# A minibinder against a Desulfobacterales MerR-type protein

The target was an HTH merR-type domain-containing protein from Desulfobacterales, and the sequence used may be one domain of it. The site centered on a beta strand, with neighboring loops and a helix. Every structure and binding outcome described here came from computation rather than measurement.

Target sequence: MIYYNSKYLSEKLGINPAKWKRWAREFLPPDPLGGLQSGVARQFNVKDAFKVYLGGYLVSEMKFTIPYASQILTELSAWLQNNGFFSFSPRRDSKNCPQPYHIYIYGVGPQRFAYAVRMVAATESCDERHHQQTFLQTLIGTDKDPLIAGTAKSGHLLAISALYCDFLDHIA

Starting binder (70 residues): ESEERVKKRKARDVKTGKEFVLEIKRKDNELEVSAIDPDFPKEFEVFFEDGTSEIVDLEGLFAVVGKVFQ

Predicted structure:
């Protein structure tokens, strides 16, 4: 199991160390070892490191407030886990490329978000000699696409696969 | 408990007139649409069982999913 400290992560990801420390405090549970010894640097596995990085991206680049970024992280967490974004090996297509997931984050009311996760993949069936293109959509927090249903008040596009690959490349 | 529903629909590339097949799978909050030979066109006409059709792009397909499964 690989662990990172704040100095390594902030340096490799190009993030101000004070911001990294604040985001870690805001987006993760308290450090279970933080009270055991004075001066011990917090350790991050890849899952925690990416959560902090993604939360910081939502705040710094997409301009969400810290409470809204925390809510978004929480509401997307199950999907991120199930699709390999909390590991070193993101799901890849048959050409060993990361699948290009995009998350549409919709504001649908006061302090309410809904999400549409979309991806297009190409699959070739050797037995049938067919080229098949597949579009996948997963709705989170809604049973209808908020843009189509007319419930979306605002929207942001998060290129989650590209962001994750950039993250992994930097901390390698 | 939840059952995956699968439908196939005829579609037609608006620009070229070439017909193709959409396979549409729906389970709970997940939708999977596959185009068999070729890649999705920018615009395509989807034909419904009642004999009507609608011209959509890929994102607009989600607006008509309910009609596909009626």
């Amino acid at each position: 199991m690989i662990y990172y400290n704040s100095k390594y992560l902030s340096e490799k990801l190009g993030i101000n160390p004070a911001k990294w420390k604040r985001w870690a405090r805001e987006f993760l549970p308290p450090d279970p070892l933080g009270g055991l010894q004075s001066g011990v640097a917090r350790q991050f596995n890849v899952k925690d490191a990416f959560k902090v990085y993604l939360g910081g991206y939502l705040v710094s680049e997409m301009k969400f407030t810290i409470p809204y970024a925390s809510q978004i992280l929480t509401e997307l967490s199950a999907w991120l886990q199930n699709n390999g974004f909390f590991s070193f090996s993101p799901r890849r297509d048959s050409k060993n490329c990361p699948q290009p997931y995009h998350i549409y984050i919709y504001g649908v009311g006061p302090q309410r978000f809904a999400y549409a996760v979309r991806m297009v993949a190409a699959t070739e069936s050797c037995d049938e000699r067919h080229h098949q293109q597949t579009f996948l959509q997963t709705l989170i927090g809604t049973d209808k696409d908020p843009l189509i249903a007319g419930t979306a008040k605002s929207g942001h596009l998060l290129a989650i696969s590209a962001l994750y690959c950039d993250f992994l490349d930097h901390i390698a | 408990e939840s059952e995956e529903r699968v439908k196939k629909r005829k579609a037609r590339d608006v620009k070229t007139g070439k017909e193709f097949v959409l396979e549409i799978k729906r389970k709970d909050n997940e939708l999977e649409v596959s185009a068999i030979d070729p890649d999705f066109p920018k615009e395509f006409e989807v034909f419904f069982e009642d004999g009507t059709s609608e011209i959509v792009d890929l994102e607009g397909l989600f607006a008509v999913v309910g009609k596909v499964f009626q």

In the starting model, the binder's third strand paired with the target strand H131–L139, and the binder's helix lay against target R118, F135, Q137 and I148. Each variant was built on and compared with the reference, the best design up to that point.

## The paired strand and its flanking loops

A35K put a lysine into the binder's strand, where alanine had formed a backbone hydrogen bond with target Q133. The variant came out behind in the prediction. No binding pose could be assigned with confidence, perhaps because the long, charged side chain was hard to accommodate beside the pairing.

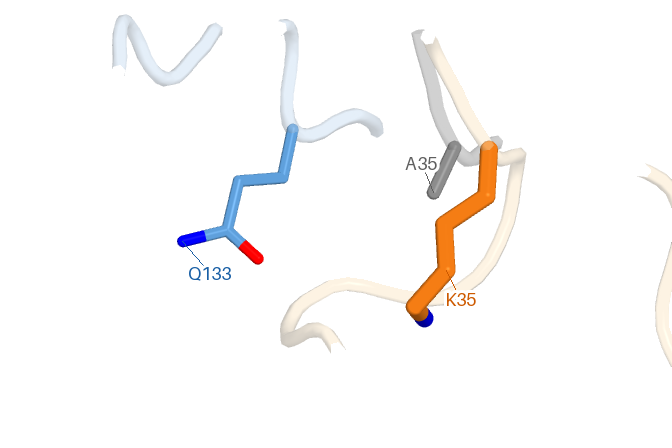
The A35K mutation with target Q133; in the close-ups, the old side chain is gray, the new one orange and target residues blue. Only one of the repeated predictions is pictured each time, with dashes for its possible hydrogen bonds; the description keeps to bonds found in a majority of the models.

D37N removed the charge from a binder loop residue that hydrogen-bonded to target H130 and the H131 backbone. Predicted binding was essentially unchanged, and the reference stayed. The asparagine only grazed target H130 and Q132. Binder S34 lost its hydrogen bond to Q132, while binder F40 gained contact with T134, so the changes may have offset each other.

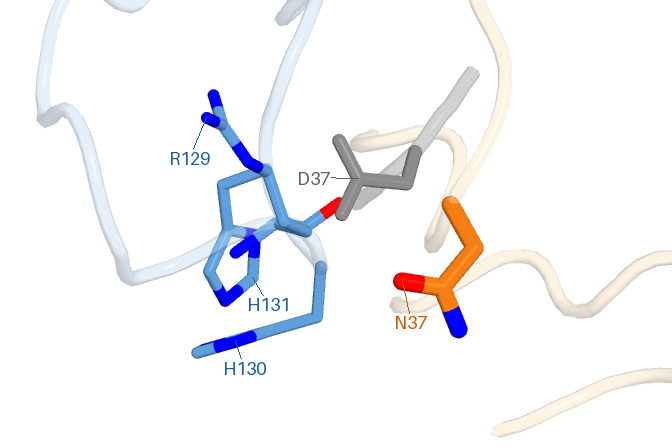
The D37N mutation with target R129, H130 and H131.

S34Y replaced a strand serine that hydrogen-bonded to target Q132 and T134. The result was a large predicted loss. The model no longer placed the binder reliably, which suggested that a bulky ring could not stand in for a small hydroxyl so close to the target strand.

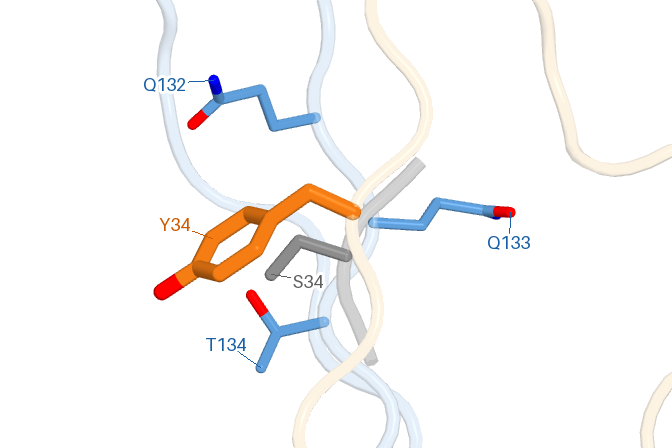
The S34Y mutation with target Q132, Q133 and T134.

E30Q neutralized a binder glutamate resting against target T138. The predicted effect was negligible. The similarly shaped glutamine kept the contact, so the charge probably contributed little.

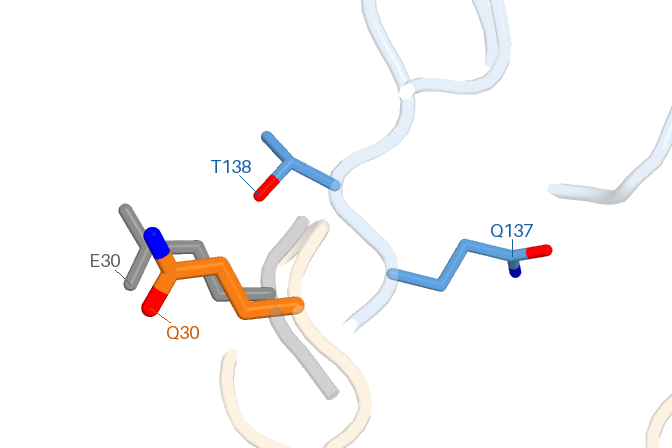
The E30Q mutation with target Q137 and T138.

A35S added a hydroxyl to the binder alanine paired with target Q133. This was computed to be neutral. The backbone hydrogen bond survived, although binder D39 lost its bond to target H131. Serine was apparently small enough to fit where lysine had not.

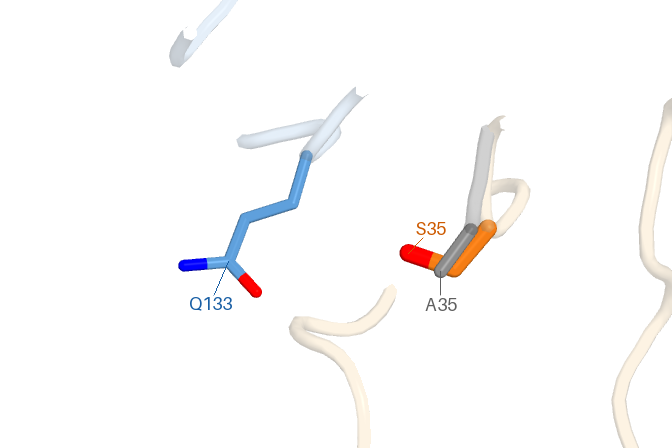
The A35S mutation with target Q133.

N29M changed the binder loop residue just before the strand, which lay against target L139 and hydrogen-bonded to its backbone. The mutation was predicted to diminish binding, and the pose became uncertain. Methionine lacks asparagine's side-chain amide, which may have helped secure this end of the pairing.

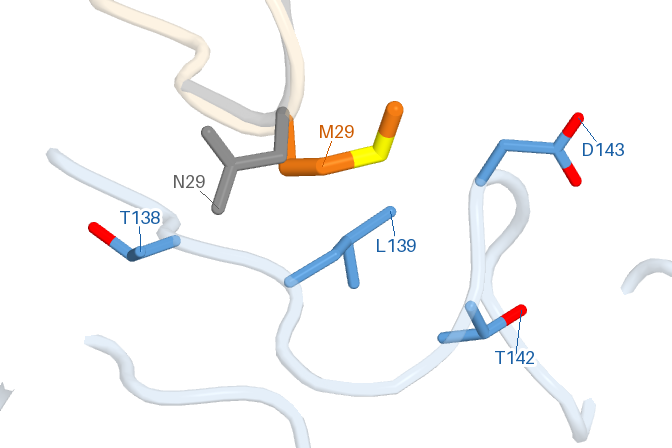
The N29M mutation with target T138, L139, T142 and D143.

A35E placed an acidic residue at the binder position paired with target Q133. It came out far behind in the prediction and yielded no dependable pose. With both charges disfavored and serine tolerated, position 35 seemed to need a small, uncharged side chain.

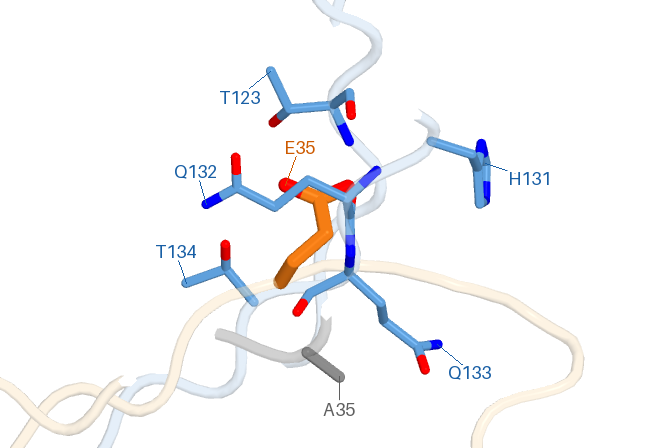
The A35E variant laid onto the earlier design's pose, with target T123, H131, Q132, Q133 and T134.

V33W enlarged a mid-strand binder valine whose backbone hydrogen-bonded to target F135. The predicted effect was strongly negative. No convincing complex emerged, possibly because tryptophan crowded the space near F135. Valine's branched shape also favors strand geometry.

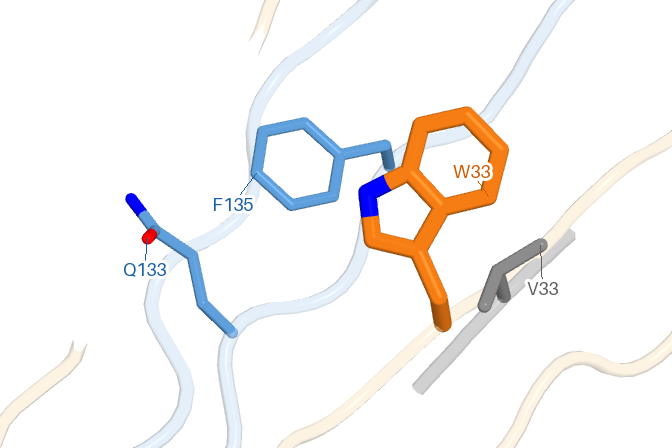
The V33W mutation with target Q133 and F135.

## The loop after the strand and the end of the helix

P38S replaced a binder loop proline that had no consistent contact with the target. It gave a predicted gain and became the reference. The serine formed backbone hydrogen bonds with target H131 and Q133, and binder F40 picked up contact with T134. Binder S34 let go of target Q132, and binder A63 of I148. Proline has no backbone NH and restricts the chain, so removing it probably let the loop extend the pairing.

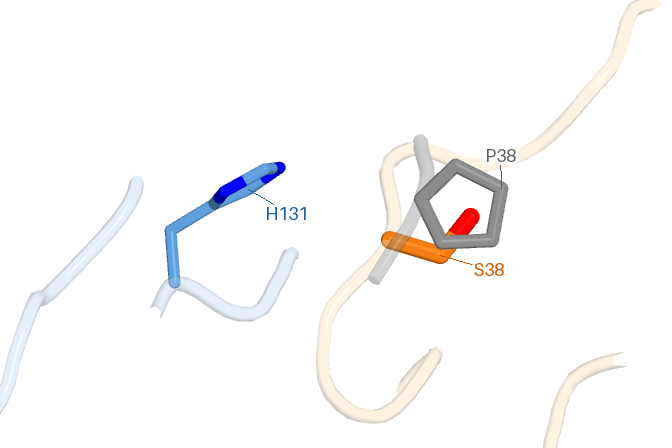
The P38S mutation with target H131.

G66Q, made on top of P38S, added a side chain at a binder helix position with no stable target contact. This was predicted to boost binding and was carried forward. The glutamine only brushed target I148, too little to explain the result by itself. It may also have steadied the helix, since glutamine favors that structure more than glycine does.

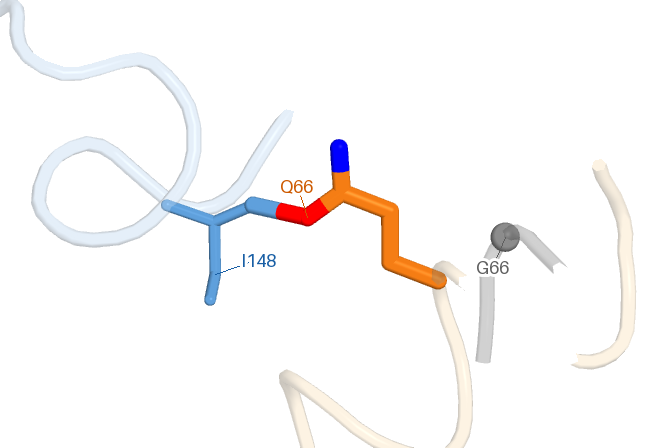
The G66Q mutation with target I148.

## Contacts around target T134 and F135

E32A shortened a binder strand glutamate that lay across target T134 and L136. Predicted binding held about level, and the mutation was not kept. The alanine made only faint contact with T134, F135 and L136, and binder L58 lost its contact with F135. The long side chain therefore appeared dispensable.

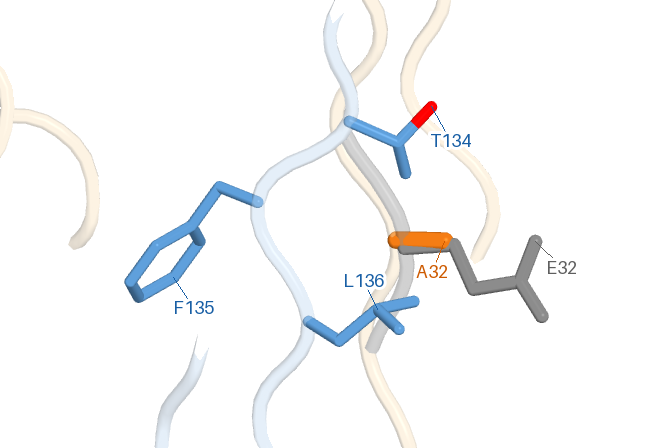
The E32A mutation with target T134, F135 and L136.

F40L replaced a binder loop phenylalanine that pressed against target Q133, T134 and F135 and made a backbone hydrogen bond to Q133. The swap was computed to be highly unfavorable and left the binder's placement in doubt. Hydrophobicity alone seemed insufficient, and the broad, flat ring was probably what suited this surface.

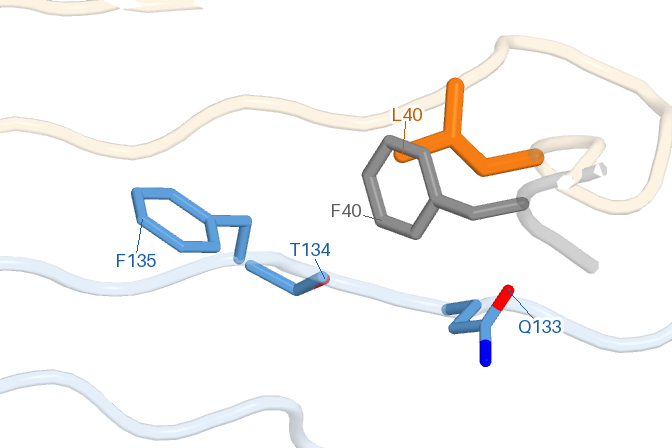
The F40L mutation with target Q133, T134 and F135.

F40N put a small polar residue in place of the same ring against target Q133–F135. The predicted effect was negative. The asparagine hydrogen-bonded to Q133 but did not reproduce the packing. Binder S38 lost its backbone bonds to H131 and Q133, and binder S34 its bond to T134. New contacts from binder S34, F44 and E59 to target Q132, F135 and Y104, respectively, did not compensate. Together, the substitutions suggested that the ring helped hold the loop in place, with asparagine's hydrogen bond perhaps softening the loss.

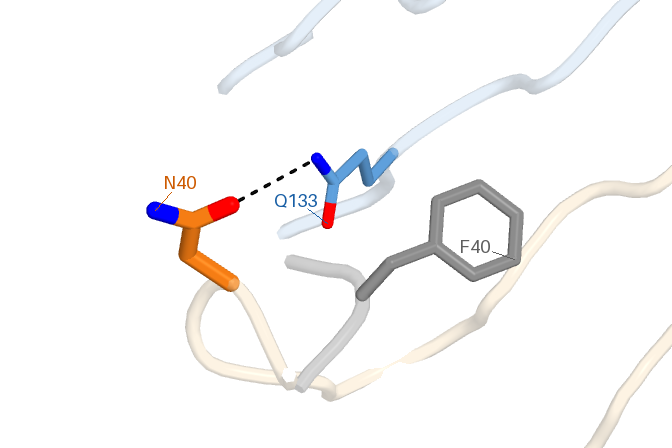
The F40N mutation with target Q133, showing the old binder laid onto the new pose.

## The helix face

F62I changed a binder helix phenylalanine that by then touched target R118 and I148. The variant came out ahead in the prediction and became the reference. The isoleucine left R118 and nestled against F135, D145 and I148. A smaller, branched hydrophobic group may have let the helix sit more snugly on this patch.

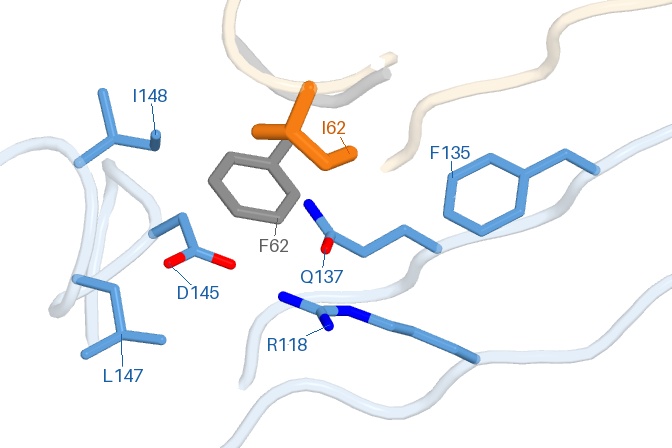
The F62I mutation with target R118, F135, Q137, D145, L147 and I148.

L58I altered the branching of a binder helix leucine that contacted target F135. There was no appreciable predicted change, so leucine stayed. The isoleucine kept F135 and also reached target V120, suggesting that either aliphatic shape could serve.

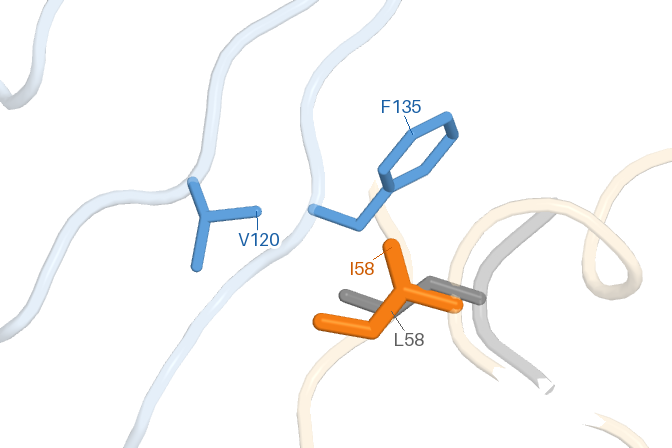
The L58I mutation with target V120 and F135.

## The whole interface

The best design was P38S + G66Q + F62I. It came out far ahead of the starting binder in the prediction, with a confidently modelled interface.

Final binder: ESEERVKKRKARDVKTGKEFVLEIKRKDNELEVSAIDSDFPKEFEVFFEDGTSEIVDLEGLIAVVQKVFQ

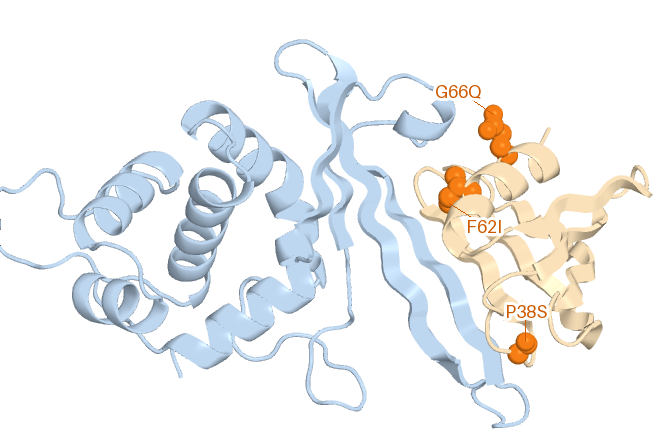
The whole final complex, with the target pale blue, the binder pale orange and side chains that differ from the start shown as orange spheres.

The predictions favored a binder that paired its backbone along target H131–L139, through binder N29, L31, V33 and A35 and onward through D37 and S38. They favored asparagine at 29, compact residues at 33 and 34, a small uncharged one at 35, and serine over proline at 38. The side chains at 30, 32 and 37 tolerated the changes tried.

Around target F135 and I148, the preferred arrangement was an aromatic ring at binder position 40, aliphatic side chains at 58 and 62, and glutamine rather than glycine at 66. The changes to avoid, by these predictions, were large rings at 33 or 34, long charged residues at 35, methionine at 29 and loss of the F40 ring.